# Mutating a minibinder against a Prevotella methyltransferase

The target was a SAM-dependent methyltransferase from Prevotella sp. CAG:891.

Target sequence: MKESISRTLRWLRRFRHRQGYGIHSPFAFNLVTGVIYEKGEYYAYDKLKALYLRQRPALRWKDCKLLFRLANFQHPERACLLGIAPEDTLYAFLKAGSQHTAYTCGESVLASATGRYDLLVVSGDWESQSAHFLPYLRPGGLLIVIGLNNRQRKQAWQALLQAPQAQVSFDLYDFGLICYRPDLQRQHYLINYR

Starting binder: DEDEDEDEDGNPNRPQRTRKQRRLRRAFRKFFWEVLEKYQDRMTEAQKAEFFQILMDILETVDKGLDKAKIAALLERLAALVREVQ

Predicted starting complex, target first:
């Protein structure tokens, strides 16, 4: 694994020590304002809407669109999808958002992972393996948790938020986002996402 | 931002907006980022939520037509929030 953590730290040291700039990054700001709250219609949505209406997934149309936008924002080289099979509607939305990504699909991160990932998306019965998720993220990686809808999942989510890799996190009520950014101070956002 | 020959229409990974809408949205997002950068360490989680709601309402107003009275009211809400965290 090449040292993306080292590269990020070296960039921050050089950039900021010279100019007196703070260590603040617009990363969280851009994610909220440009991805989570984006109301604009992407050109890809027309085809995806037809698919959504045919397959009738459990997630709302707006939630499937958010997955598209998150994948598009992240531009992952490597992604791991747990509880999402290649025939699932959610896979189609993620792939449409980032078509050049190498996707690994499976049920268990321990059984399925081949190294570390820029994007990890988990659905289904994810909570029992959640302690293993964040070590499989590359620096700059994004974890998307689909389903915070019961007490056990909310408890597992709270434990994830306490992990040292959870520098920037977003609670969207039914979804959880954790960004592994060792270059940023701990920040947690409660987002009015409906 | 007079680039009429650099239109990216039809890109499946881009939102559909006019050049004026993109420019106004960029200006408001830049301004709100500058406010957040200055005051974010003094904000509670509830205050951050209100901050983002104000911005999103402004951006929605830009997308639906430039209602200056509504934008002015939203900027007053921002000013009130900033006064609370000073």
């Amino acid at each position: 694994m090449k040292e993306s953590i080292s590269r990020t730290l070296r960039w921050l040291r050089r950039f900021r020590h010279r100019q007196g700039y703070g260590i603040h990054s617009p990363f969280a700001f851009n994610l909220v304002t440009g991805v989570i709250y984006e109301k604009g219609e992407y050109y890809a949505y027309d085809k995806l809407k037809a698919l959504y209406l045919r397959q009738r997934p459990a997630l709302r149309w707006k939630d499937c669109k958010l997955l598209f936008r998150l994948a598009n924002f992240q531009h992952p080289e490597r992604a791991c999808l747990l509880g999402i099979a290649p025939e699932d509607t959610l896979y189609a939305f993620l792939k449409a958002g980032s078509q050049h990504t190498a996707y690994t699909c499976g049920e268990s991160v321990l059984a399925s992972a081949t190294g570390r990932y820029d994007l990890l998306v988990v659905s289904g019965d994810w909570e029992s393996q959640s302690a293993h998720f964040l070590p499989y993220l590359r620096p700059g990686g994004l974890l998307i948790v689909i389903g915070l809808n019961n007490r056990q999942r909310k408890q597992a989510w709270q434990a994830l938020l306490q992990a040292p890799q959870a520098q920037v996190s977003f609670d969207l009520y039914d979804f959880g986002l954790i960004c592994y950014r060792p270059d940023l101070q701990r920040q947690h956002y409660l987002i009015n996402y409906r | 931002d007079e680039d009429e020959d650099e239109d990216e229409d039809g890109n499946p990974n881009r939102p559909q907006r006019t050049r004026k809408q993109r420019r106004l949205r960029r200006a408001f997002r830049k301004f709100f980022w500058e406010v957040l950068e200055k005051y974010q360490d003094r904000m509670t989680e509830a205050q951050k939520a209100e901050f983002f709601q104000i911005l999103m309402d402004i951006l929605e107003t830009v997308d639906k037509g430039l209602d200056k009275a509504k934008i002015a009211a939203l900027l007053e809400r921002l000013a009130a929030l900033v006064r609370e965290v000073q």

All structures and binding effects described here were predicted by computation, not measured.

## Step 1: G10L/R17P

Think of G10L/R17P as a downgrade to predicted binding. In the binder's loop, R17 had formed a salt bridge with target E38, which proline cannot do, and L10 found no lasting contact. The binder shifted, and its P12 left target A44. Losing the charge pair probably contributed, and the starting design remained the running best.

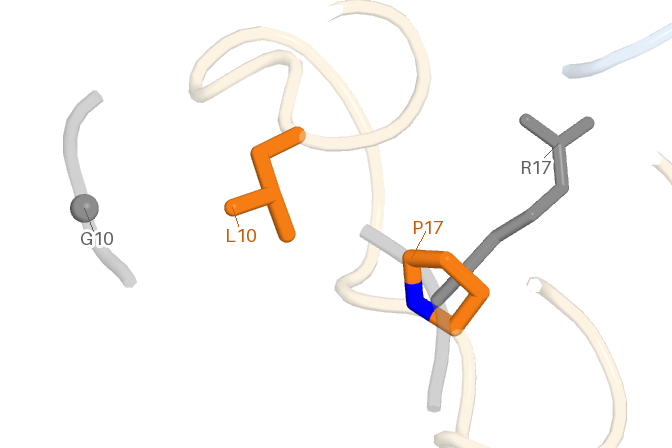
R17P and G10L, with the old binder overlaid on the new pose and no target residue near enough to draw (old side chains are gray, new ones orange and target residues, where shown, blue). Only one of the repeated predictions is pictured each time, with dashes for its possible hydrogen bonds; the text follows the consensus of the predictions, so the two can differ.

## Step 2: G10E/Q16K/Q53E/M56Q

With G10E/Q16K/Q53E/M56Q engineered in, the binder was predicted to be an essentially unchanged partner. K16 kept the backbone hydrogen bond to target E41 and added a salt bridge with target D46. In helix 2, Q56 traded target T33 for Y37, while E10 and E53 hardly engaged. The extra charge pair brought no net gain in this combination.

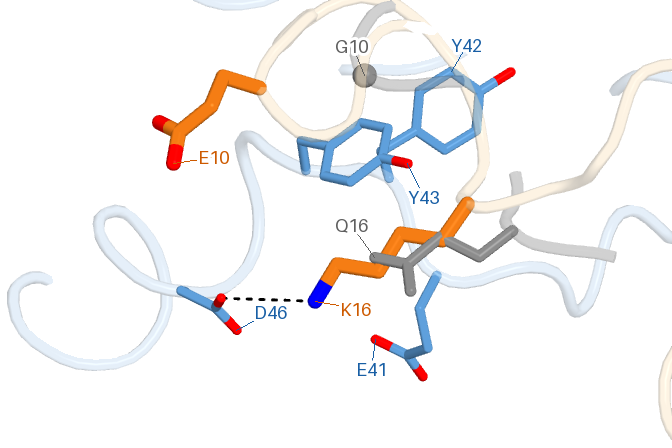
Q16K and G10E beside target E41, Y42, Y43 and D46.

## Step 3: E45D/F52E

E45D/F52E left predicted affinity about where it was. In helix 2, F52 had rested against target F29 and T33; in a shifted pose, E52 hydrogen-bonded to target Y37 instead. D45 only grazed the target. The polar contact may have offset the lost aromatic packing.

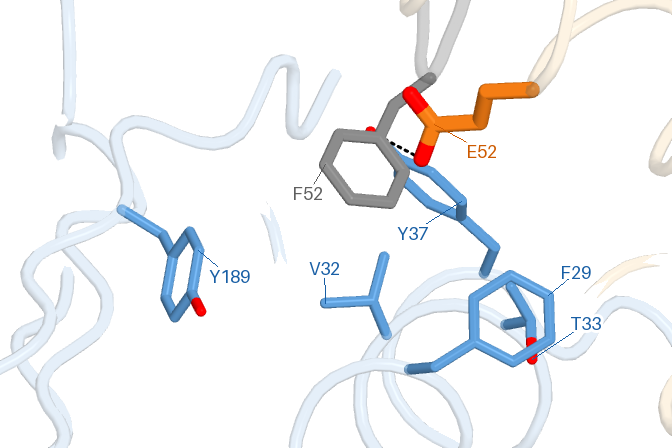
F52E with target F29, V32, T33, Y37 and Y189.

## Step 4: P12R/R17K/F32R/Q40L

P12R/R17K/F32R/Q40L amounted to a downgrade in modelled binding. R12 lost the backbone hydrogen bond to target A44, although K17 preserved the salt bridge with target E38. In helix 1, R32 made no stable contact and L40 met target P26. The binder moved, breaking the salt bridge between its R25 and target E38. No single mutation could be blamed.

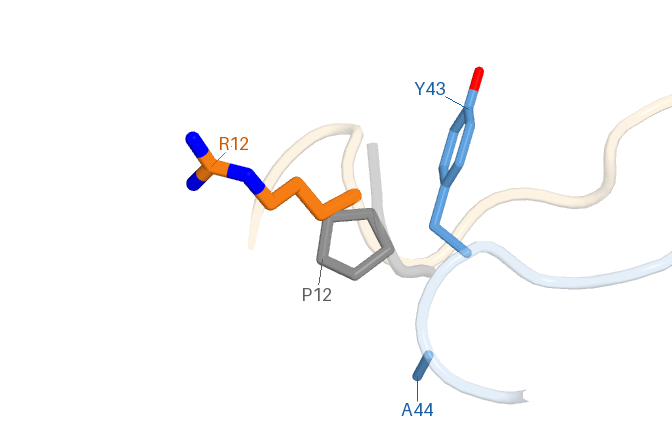
P12R near target Y43 and A44.

## Step 5: R29L/W33M

R29L/W33M made the binder a looser partner in the prediction. Both positions lie in helix 1. L29 replaced a hydrogen bond to target T33 with nonpolar contact against F29 and T33. W33 had covered target H24, S25, P26 and F29, whereas M33 reached only P26 and F29 in a shifted pose. A slender methionine probably covers this patch less well than a broad indole.

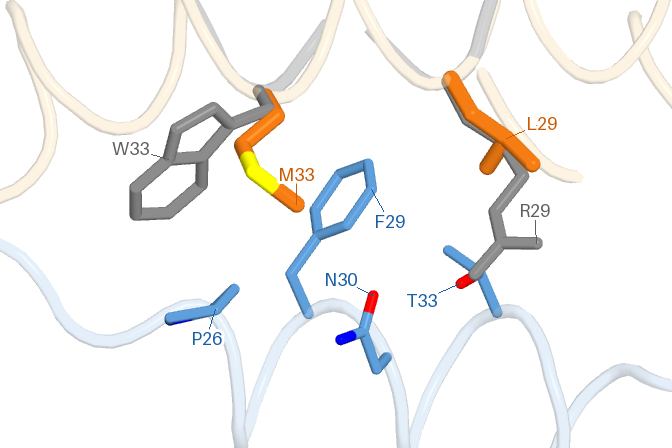
W33M and R29L by target P26, F29, N30 and T33, with the old binder overlaid on the new pose.

## Step 6: G10P/R29Y/E37M/F51M

G10P/R29Y/E37M/F51M weakened predicted affinity. Y29 lay against target F29 and T33 and hydrogen-bonded to the backbone of T33 and G34, while M37 reached target H24. P10 and M51 gave up only faint contacts. These changes did not explain the decline.

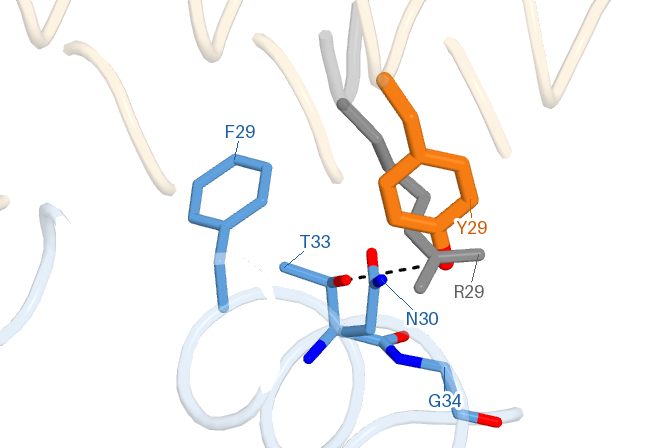
R29Y with target F29, N30, T33 and G34.

## Step 7: E45D/M56I

Think of E45D/M56I as neutral for predicted binding. Position 45 stayed unengaged, and I56 met target Y37 where methionine had met T33. As the binder moved, its E60 paired with target K39 and its P12 left target A44, changes that may have cancelled out.

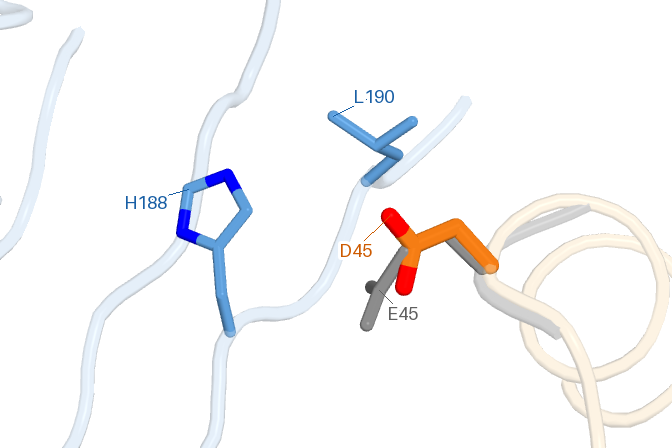
E45D with target H188 and L190, the old binder overlaid on the new pose.

## Step 8: R14G/R29T

With R14G/R29T, the target was predicted to find the binder a looser partner. The short T29 touched target F29 but lost arginine's hydrogen bond to T33. Position 14 had made only glancing contacts, yet the neighboring P12 and N13 lost backbone hydrogen bonds to target A44 and N72 as the pose changed. Glycine may have made the loop too flexible.

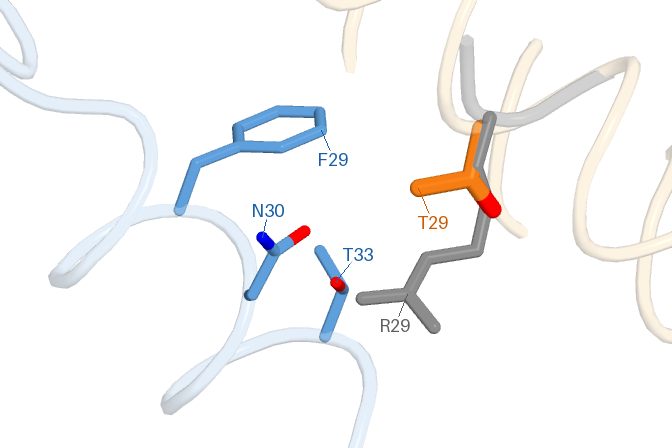
R29T near target F29, N30 and T33, with the old binder overlaid on the new pose.

## Step 9: N11F/R14L

N11F/R14L improved predicted affinity, and this design became the running best. The contacts offered no clear reason. In the loop, F11 found no stable partner and L14 merely brushed target Y42 and Y43, while the binder's P12 left target A44 as the pose moved.

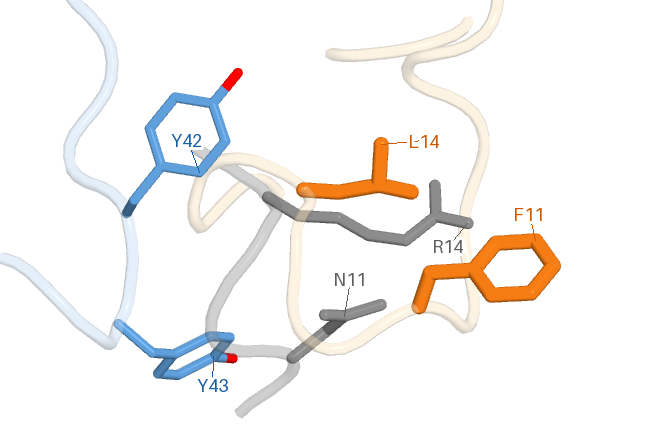
R14L and N11F near target Y42 and Y43.

## Step 10: W33F/F52Y

W33F/F52Y was a downgrade to computed binding. F33 still met target S25, P26 and F29 but exchanged I23 for H24. Y52 kept target F29 and T33 and likewise lost I23 in the altered pose. Even conservative aromatic swaps can change a fit, and poorer coverage of this nonpolar isoleucine may have been the cost.

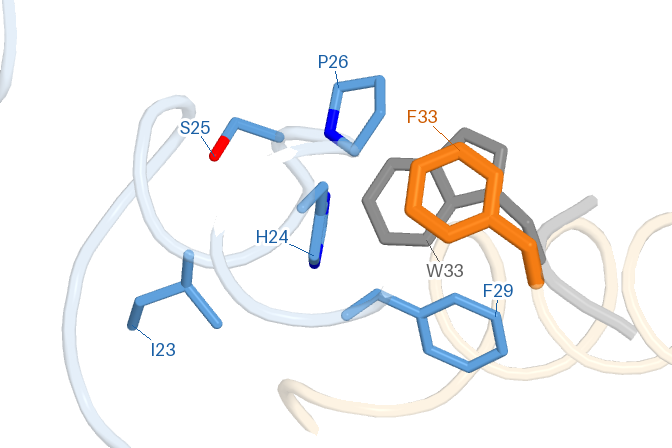
W33F against target I23, H24, S25, P26 and F29.

## Step 11: Q16R/R29W/E45P/K48E

Engineering in Q16R/R29W/E45P/K48E gave a looser predicted partner. R16 added a salt bridge with target D46, and W29 kept a hydrogen bond to target T33 while leaning on F29 and N30. P45 and E48 contributed little contact. The binder shifted, bringing its D63 near target E38. Repulsion between these carboxylates, or proline disturbing helix 2, may have outweighed the gains.

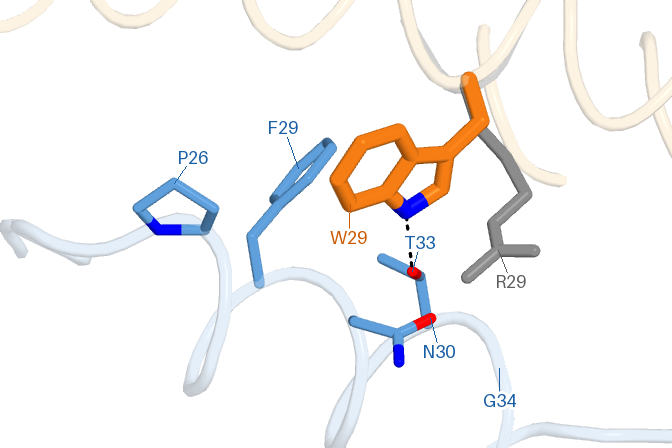
R29W with target P26, F29, N30, T33 and G34.

## Step 12: F11N/K48I/F52L/L55Y

F11N/K48I/F52L/L55Y strengthened predicted affinity and became the running best, retaining L14 while restoring N11. In helix 2, I48 met target Y21, where lysine had only skimmed G22. L52 kept target I23 and F29 and exchanged T33 for W11 and F15. Y55 covered target F29 and T33, as leucine had.

In the new pose, the binder's P12 and L14 formed backbone hydrogen bonds with target A44 and Y43, although R29 lost its bond to target T33. Wider nonpolar packing and a better seated loop plausibly both helped.

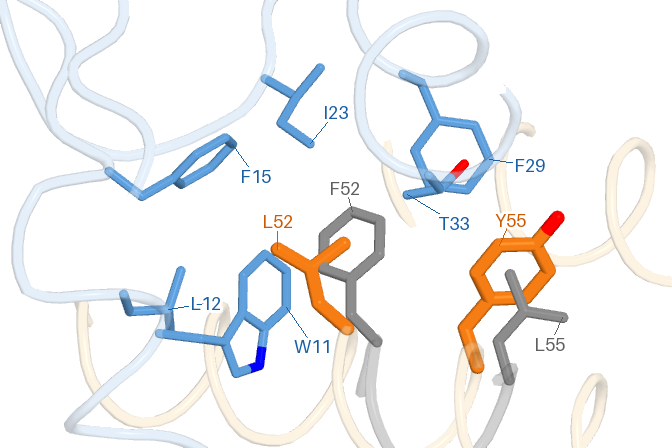
F52L and L55Y among target W11, L12, F15, I23, F29 and T33.

## Step 13: G10Q/E45L

Think of G10Q/E45L as a neutral change for modelled binding. Q10, like glycine, only grazed target Y43. L45 kept glutamate's contact with target Y21 and added a hydrogen bond through its backbone, with no evident benefit. Neither mutation was carried forward.

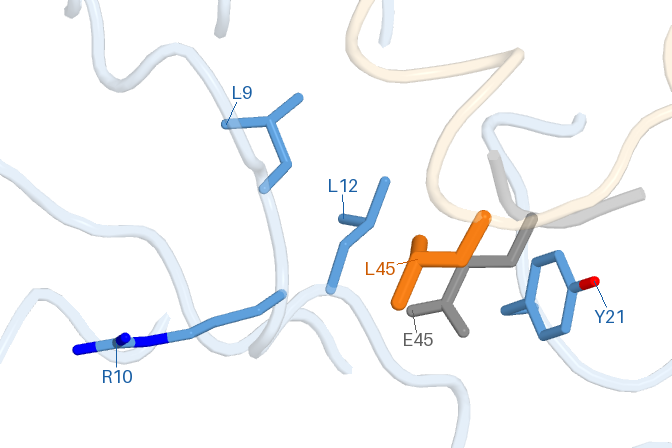
E45L near target L9, R10, L12 and Y21.

## Step 14: R29K/L36F

R29K/L36F was predicted to make the binder a far looser partner. K29 hydrogen-bonded to target N30, which arginine had only brushed. In helix 1, L36 had touched target I23 and F29, but F36 kept only F29. The binder shifted, its E45 leaving target Y21 and its L52 leaving target I23. The bulkier ring may have displaced helix 2, though its effect could not be separated from that of K29.

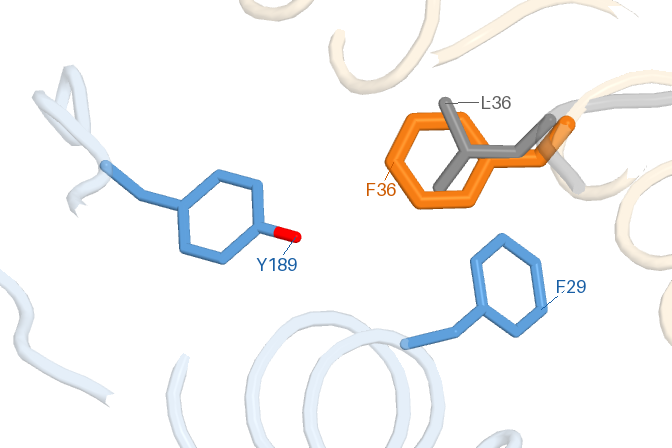
L36F with target F29 and Y189, the old binder overlaid on the new pose.

## Step 15: I48F/L52F

I48F/L52F improved predicted affinity and became the running best. F48 extended isoleucine's contact with target Y21 to G22 and I23. The restored F52 kept target I23 and exchanged W11, F15 and F29 for V32, T33 and Y37. The binder's M43 gained a backbone hydrogen bond to target Y21, while L36 left target I23. Together, the rings probably covered this largely nonpolar surface more fully.

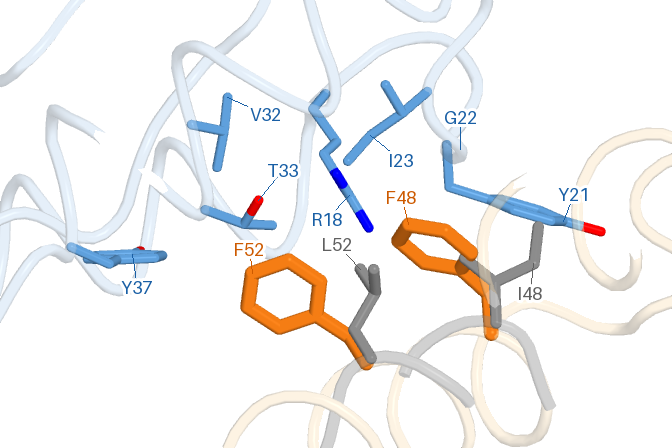
L52F and I48F with target R18, Y21, G22, I23, V32, T33 and Y37.

## The resulting design

The design from step 15 was the best overall, with a confidently modelled interface and far better predicted binding than the start. Its net mutations were R14L/K48F/L55Y.

Final binder: DEDEDEDEDGNPNLPQRTRKQRRLRRAFRKFFWEVLEKYQDRMTEAQFAEFFQIYMDILETVDKGLDKAKIAALLERLAALVREVQ

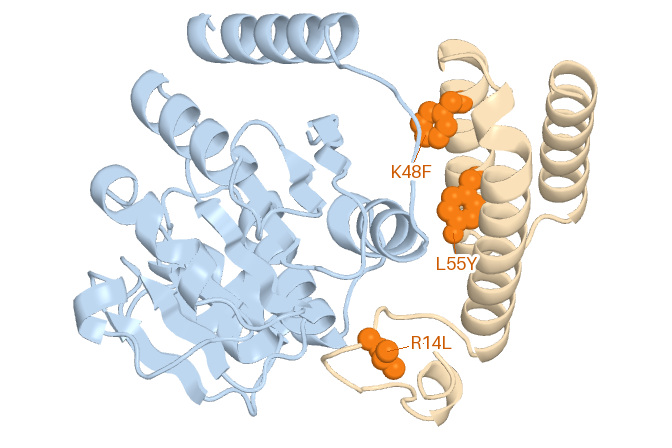
The final complex, with the target pale blue, the binder pale orange and side chains that differ from the start as orange spheres.

## What this target wants from a binder

The predictions favored large nonpolar side chains over the target's Y21–Y37 stretch. Binder F48 covered target Y21–I23, and binder F52 reached target I23, V32, T33 and Y37. The binder's W33, L36 and Y55 gathered around target F29, while its M56 met target T33.

They also favored a binder loop, P12–Q16 with leucine at 14, that made backbone hydrogen bonds to target E41, Y43 and A44, with binder N13 bonding to target N72. Positive side chains at binder positions 17 and 25 complemented target E38.

Changes to avoid included proline at binder position 17, glycine at 14, smaller residues at 33, phenylalanine at 36 and acidic groups near target E38. Every design that replaced binder R29 was also predicted to bind more weakly, although its hydrogen bond to target T33 was dispensable. Because mutations always came in groups, these preferences remain inferences.